Side-chain edits in a minibinder against Burkholderia acyl carrier protein

The target was acyl carrier protein from Burkholderia, modeled with this sequence: MELSEAQATTEHRVKTIIREQLCISNPAIDNGASFQTDLGADSLDIVEMTMTLEDEFGFEIPDSKMLQLTTVQSVIDYCAANAGKVPA

The starting binder was an 89-residue helical design: SPAATPAILLGLFRYYKEALRQQRAAGGKAKHSAAEIREGASGALEVLESNEPSEDVIERMIDHLRPYMPPDVVARARREMYEALRAHQ

Folding the sequences together gives this model.
Amino acid sequence: MELSEAQATTEHRVKTIIREQLCISNPAIDNGASFQTDLGADSLDIVEMTMTLEDEFGFEIPDSKMLQLTTVQSVIDYCAANAGKVPA
Amino acid sequence: SPAATPAILLGLFRYYKEALRQQRAAGGKAKHSAAEIREGASGALEVLESNEPSEDVIERMIDHLRPYMPPDVVARARREMYEALRAHQ
């Protein structure tokens, strides 16, 4: 359905970036998962992921905020709040 | 002091991002690949995560960064890490 795709677009884009950064072959990522304790990310993975998110969504993530983005859901929420604009 | 670790870590992240951004902006003229820059940062991170902060730890971190990151980024990282260490002694 077109509505589900539009609503899930941010989540899909975020999860695609996470899978690529962390080399996760399992397509199922729990939104509550912690990057470091559940998904095996190190801190550099998080830094690179945030840079890719910045490029994808067209915003900057302050360095101090980066330390607060510890779960998949927190990144989805941040991207949804800060993208702000409907993509063309 | 272990209290300095978060500030030193944040400094490492800032300079890692800057090194990667400079690498991407240089394109085909980049001196180091993103993988090489990550290798240096990974070594520095491992040193910090395995030890209490000290001048020796900072120098060991810098030794990992120096081969793969631009000299200006390394020099600034070193300065900020020492400042973070002193602020939390």

The site was a largely helical surface where the target's hydrophobic L44, V47, M51, M66 and L67 lay among its acidic D42, D45, E48, E54 and D63. The binder faced it with helices 1 and 2. All structures and outcomes here were computed rather than measured, so every effect on binding should be read as a prediction. Each trial edited the best design so far, called the parent, and was compared with it.

Trial 1 made Y16L in helix 1, and the variant was predicted to bind more weakly. The tyrosine had rested against target L44, V47 and E48 and formed a hydrogen bond to E48. Leucine kept only the contact with V47. Nearby, binder R38 gained packing against target E48, while binder A41 lost touch with target L44. The shorter side chain, lacking both ring and hydroxyl, probably could not span this partly nonpolar, partly charged patch. The edit was dropped.

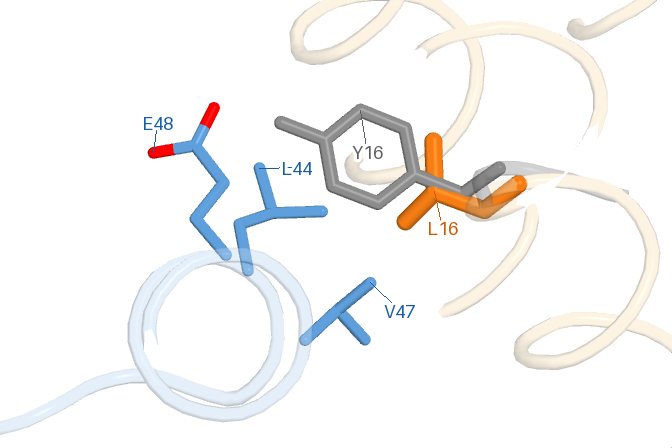
Y16L is shown beside target L44, V47 and E48, with the old side chain in gray, the new one in orange and the target residues in blue. The close-ups each come from a single predicted structure, whose polar contacts are dashed; the text goes by what most predictions agree on, which may be fewer bonds.

In trial 2, R14S in helix 1 gave a design predicted to bind more tightly. Arginine had formed a salt bridge with target D63, whereas serine only grazed that residue, so the contacts do not explain the gain. One possibility is that a second long, flexible cation added little where binder K17 already paired with the same aspartate. The R14S design became the parent.

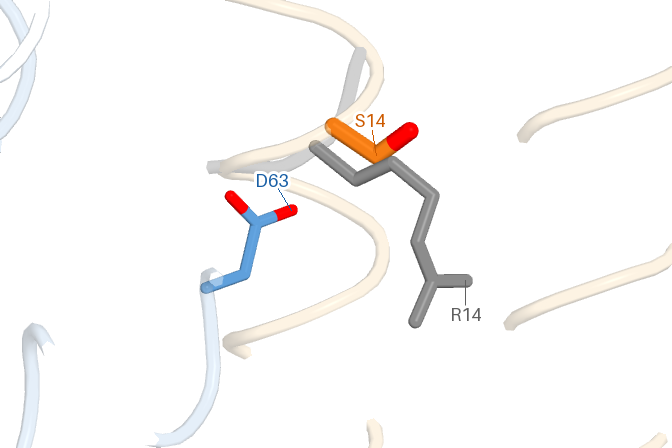
R14S is shown with target D63.

Trial 3 combined F13H+Y16F in helix 1 and was predicted to bind more weakly. Binder F13 had lain against target S43, V47, M66 and L67. Histidine kept V47 and made a hydrogen bond to S43, but gave up M66 and L67. At position 16, phenylalanine preserved the packing without the hydrogen bond to target E48. Either the lost nonpolar contact or the missing hydroxyl could have been responsible, and neither edit was kept.

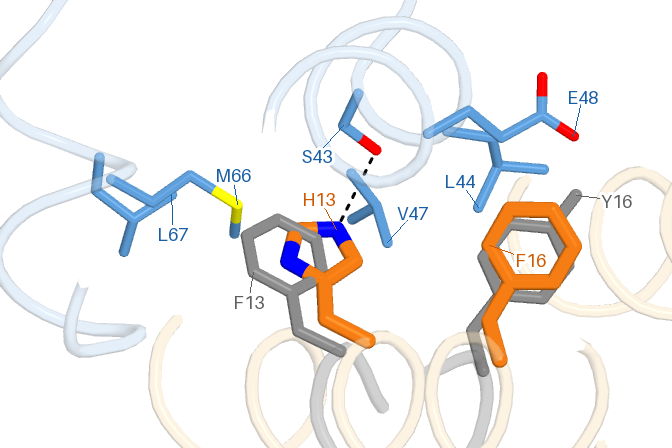
F13H+Y16F is shown with target S43, L44, V47, E48, M66 and L67.

With S42K in helix 2, trial 4 was predicted to bind about as tightly as the parent. Serine had only brushed target L44, and the longer lysine leaned against it. The new charge found no salt bridge, and the extra contact apparently mattered little beside a leucine that other binder residues already covered. The parent kept its serine.

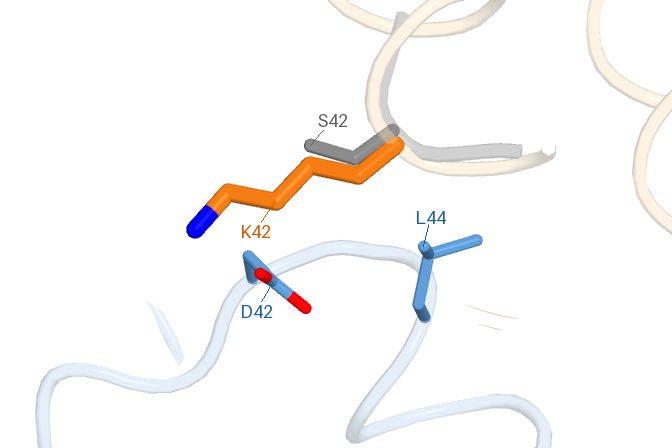
S42K is shown near target D42 and L44.

Trial 5 paired Y16W+A41I, and the result was predicted to bind much more weakly. Tryptophan in helix 1 still met target L44 and V47 but lost both the packing and the hydrogen bond with E48. In helix 2, alanine had touched target L44, whereas isoleucine made no lasting contact. Enlarging two residues around the same leucine may have disturbed the fit, although their separate effects could not be told apart. Both were discarded.

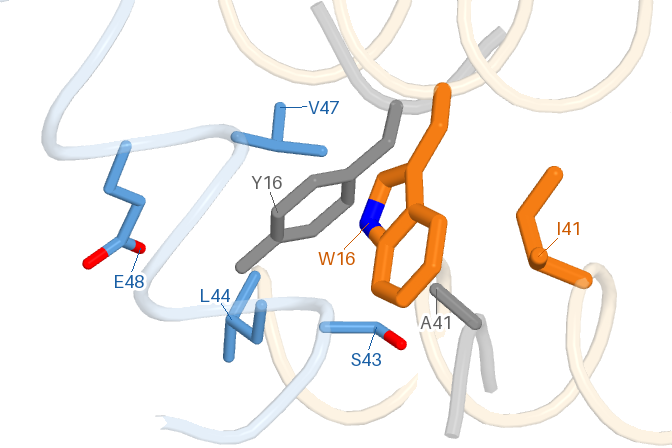
Y16W+A41I is shown with target S43, L44, V47 and E48.

Trial 6 introduced R21K+D72E, a combination predicted to bind more tightly. In helix 1, arginine had lain against target M51 and formed a salt bridge with E54, while lysine merely skimmed M51. Binder position 72, in helix 4, had no persistent contact with the target before or after. Both edits conserved charge, and the contacts neither account for the improvement nor show which edit produced it. The pair was carried forward alongside R14S.

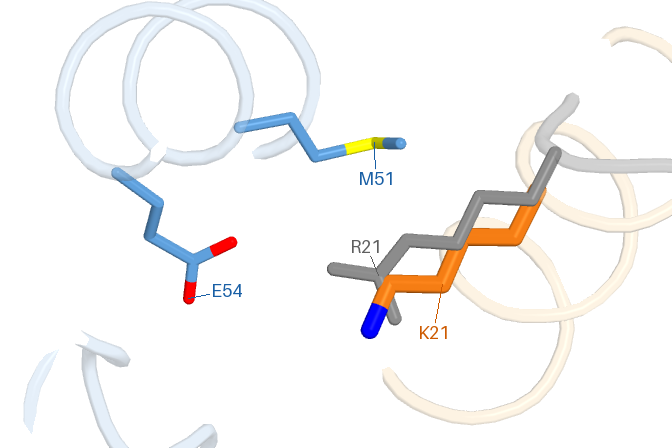
R21K is shown with target M51 and E54.

The variant in trial 7, L10N+K21M, was predicted to bind far more weakly. Binder L10 in helix 1 had nestled against target D63, S64 and L67, and asparagine held none of these contacts. Methionine at position 21 remained as marginal to target M51 as lysine had been. Binder K17 also lost contact with target M66. Replacing a well-packed leucine with a polar amide seemed the likelier cause, though it was not tested alone. The parent stood.

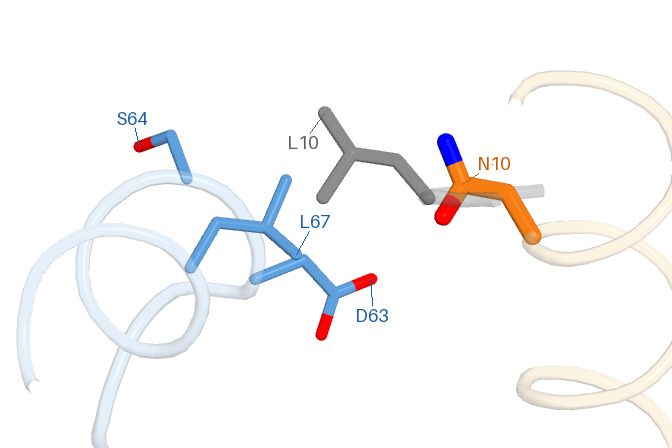
L10N is shown with target D63, S64 and L67.

Trial 8 made the single edit L20W in helix 1, which was predicted to bind much more weakly. Leucine had rested on target M51, and tryptophan reached both M51 and E48. The added contact therefore brought no net benefit. The rigid indole may have been too bulky for the space, or may have crowded a glutamate that binder Y16 and R38 already engaged. Leucine was retained.

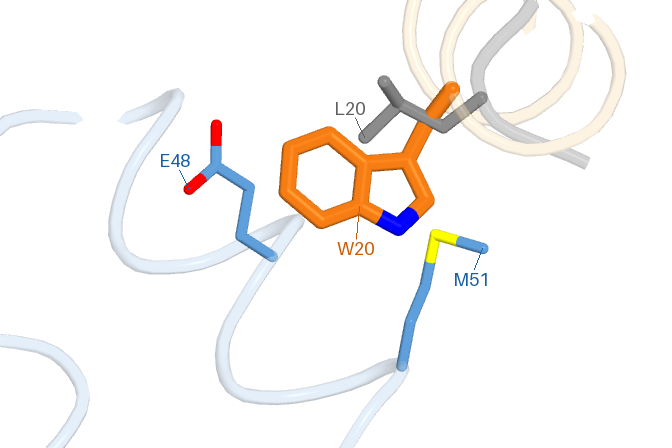
L20W is shown with target E48 and M51.

In trial 9, L20F+S42V was predicted to bind far more weakly than the parent. Phenylalanine met target M51 as leucine had, and valine, like serine, scarcely reached target L44. These similar contacts left the loss unexplained. A poor fit for aromatic rings at position 20 would agree with trial 8, but the β-branched valine could also have unsettled helix 2. Neither edit went forward.

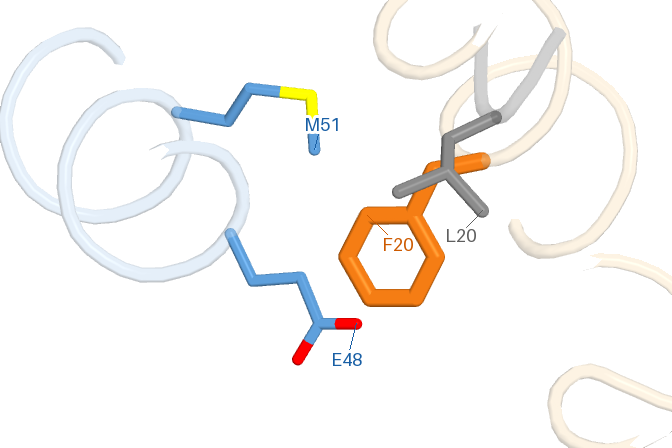
L20F is shown beside target E48 and M51.

Trial 10 placed K29R in a binder loop and left predicted binding essentially unchanged. Neither side chain made sustained contact with the target, and both were positively charged, so the exchange presumably altered little at the interface. The edit was not adopted.

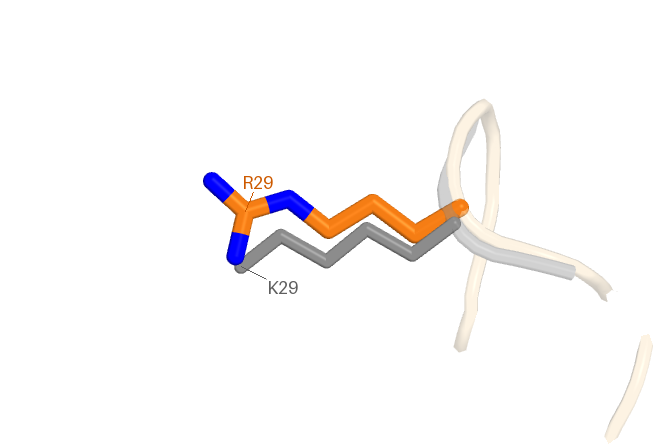
K29R is shown with no target residue close enough to be drawn.

Trial 11 made F13L in helix 1, and this design was predicted to bind more tightly. Leucine kept the contacts with target S43, V47 and L67, although both it and binder K17 no longer met target M66. Elsewhere along the helix, binder L9 reached target L67, binder S14 formed a hydrogen bond to target D63, and binder R24 met target M51. A smaller side chain that was still hydrophobic may have let the whole helix settle more favorably. F13L joined the parent.

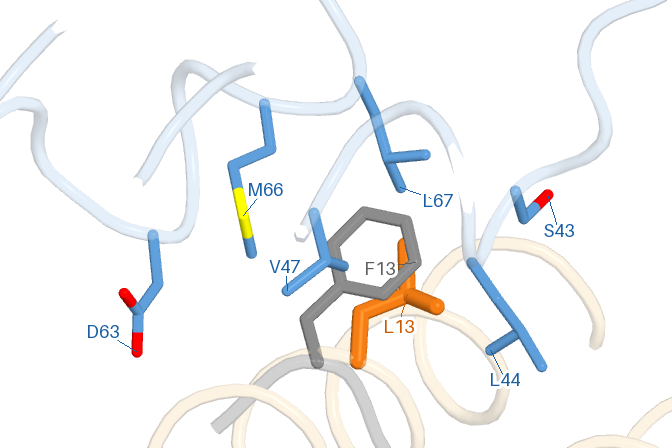
F13L is shown with target S43, L44, V47, D63, M66 and L67.

For trial 12, A41I+L45G in helix 2 yielded a variant predicted to bind much more weakly. Isoleucine preserved alanine's contact with target L44, but glycine lost the one that leucine had made with target S43. In helix 1, binder L9 parted from target L67 and binder L10 from target D63, while binder K21 gained a salt bridge to target E60. Glycine removes packing and tends to destabilize helices, and added bulk at position 41 may also have shifted the fit. The pair was rejected.

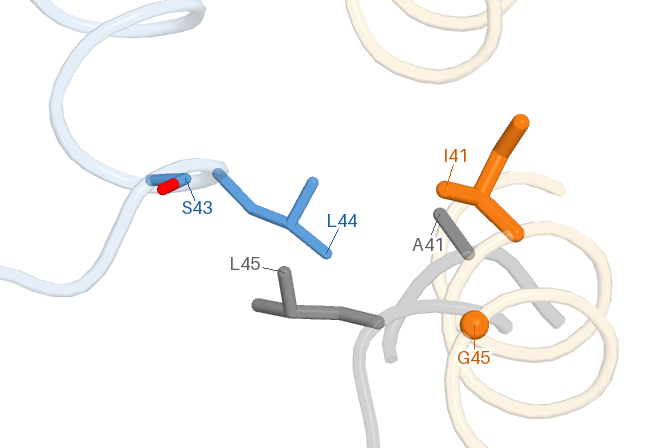
A41I+L45G is shown with target S43 and L44.

Trial 13 tested L45S alone, and it was predicted to bind more weakly. Serine, like glycine before it, failed to maintain the contact with target S43. This suggested that helix 2 benefited from a substantial nonpolar side chain here, even opposite a polar target residue. The parent was unchanged.

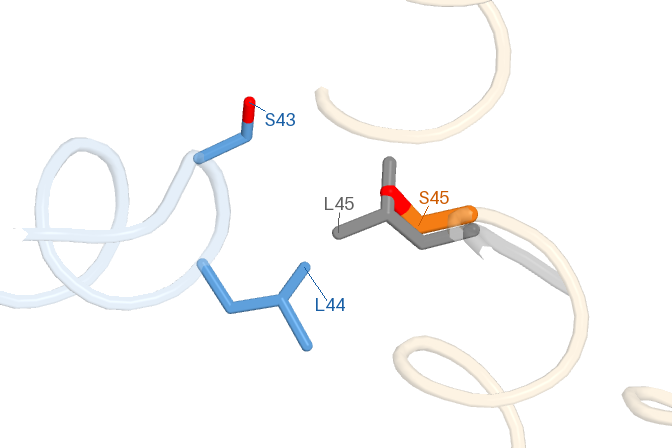
L45S is shown beside target S43 and L44.

The trial 14 design, L20W+R38K, was predicted to bind far more weakly. Tryptophan again touched target E48 as well as M51. In helix 2, arginine had formed salt bridges with target D42, D45 and E48; lysine kept the latter two and the packing against L44, but lost D42. Binder K17 also lost target V47, and binder R24 lost target M51. Because L20W alone had been very costly in an earlier parent, the trial said little about lysine at position 38. Both edits were set aside.

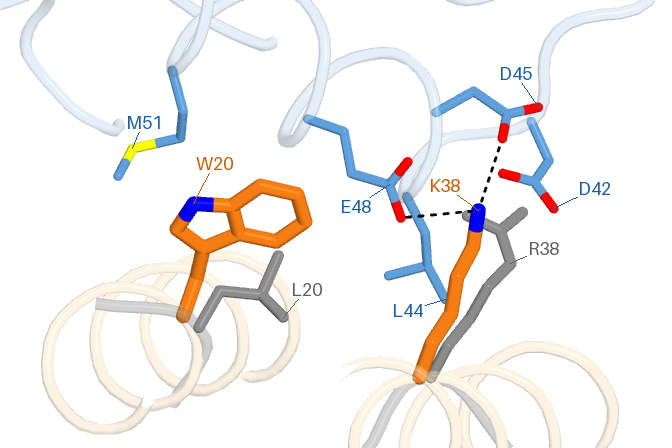
L20W+R38K is shown with target D42, L44, D45, E48 and M51.

Trial 15 brought together K21E+R38F and was predicted to bind more weakly. Phenylalanine stayed against target L44 but could form none of arginine's salt bridges. Glutamate, replacing a lysine that had hardly touched the target, put a negative charge near target E54. Binder R24 gained a salt bridge to target D55, and binder L45 reached target L44, but these evidently did not compensate. Both edits made the binder less positive opposite an acidic surface, so either could have contributed. Neither was retained.

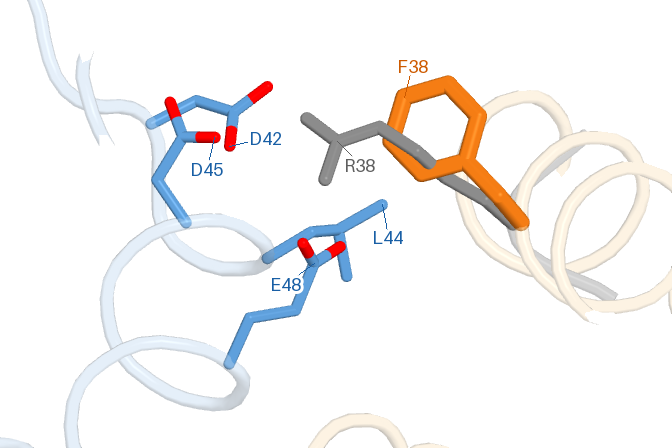
R38F is shown with target D42, L44, D45 and E48.

In trial 16, K17W in helix 1 produced a design predicted to bind much more weakly. Lysine had laid its hydrocarbon stem against target V47 and M51, while its amino group formed salt bridges with E54 and D63 and a hydrogen bond to the backbone of I61. Tryptophan preserved only the nonpolar contacts, and binder L13 lost touch with target L67. Loss of the polar network, perhaps compounded by the ring's bulk, was the likely cause. Lysine stayed.

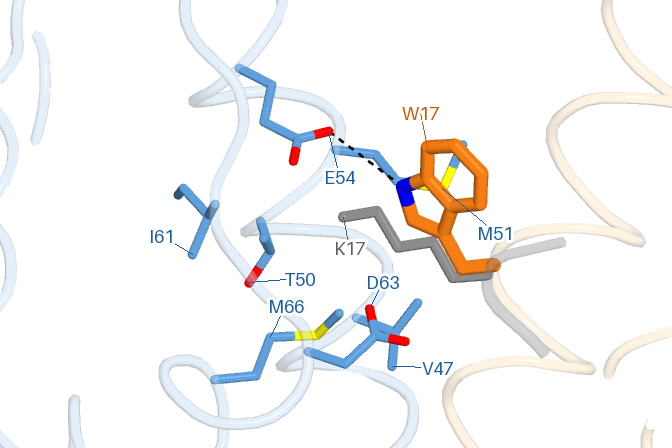
K17W is shown with target V47, T50, M51, E54, I61, D63 and M66.

Trial 17 made L13K in helix 1, and the variant was predicted to bind more weakly. Lysine still lay against target S43 and V47 but no longer reached L67. Binder L9, L10 and R24 also lost their respective contacts with target L67, S64 and M51. Despite the target's acidity, this patch was mostly nonpolar and probably suited an unpaired charge poorly. The edit was dropped.

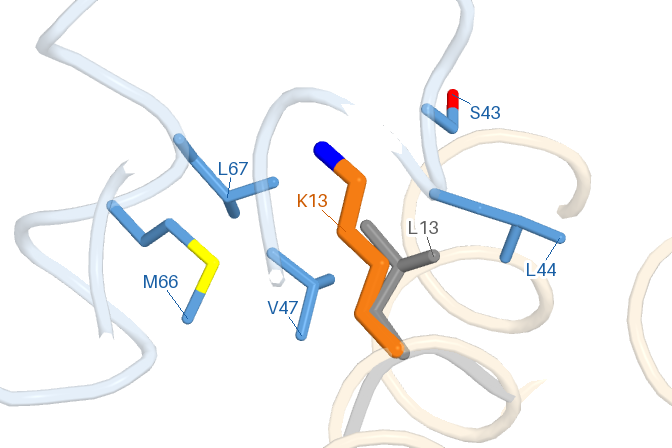
L13K is shown with target S43, L44, V47, M66 and L67.

The best design overall came from trial 11 and carried F13L+R14S+R21K+D72E. It was predicted to bind much more tightly than the starting binder, and its interface was modeled with confidence.

Its sequence was: SPAATPAILLGLLSYYKEALKQQRAAGGKAKHSAAEIREGASGALEVLESNEPSEDVIERMIDHLRPYMPPEVVARARREMYEALRAHQ

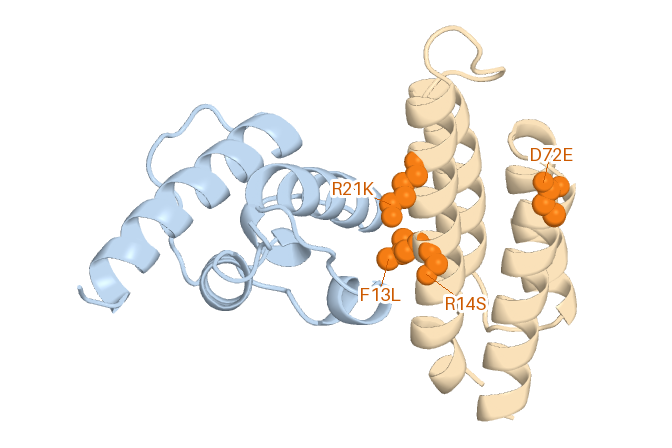
The final complex is shown with the target in pale blue, the binder in pale orange and the side chains that differ from the start as orange spheres.

Against this target, the predictions favored a binder whose helix 1 laid moderately sized hydrophobic side chains along target V47, M51 and L67. Leucine served at binder positions 10, 13 and 20, with the evidence for position 10 coming only from a paired edit. At position 13 it outperformed both phenylalanine and lysine. Binder Y16 and K17 each combined nonpolar packing with polar bonds, the tyrosine to target E48 and the lysine to target E54, D63 and the I61 backbone. A small serine was preferred to arginine at position 14.

On helix 2, the favored arrangement had binder L45 against target S43, a small A41 beside target L44, and R38 among target D42, D45 and E48, although positions 38 and 41 were never edited alone. The predictions argued against tryptophan at binder positions 17 and 20, leucine at 16, a positive charge at 13 and a very small residue at 45. Above all, they favored side chains that fitted their immediate surroundings, since an extra contact or salt bridge did not by itself mean tighter predicted binding.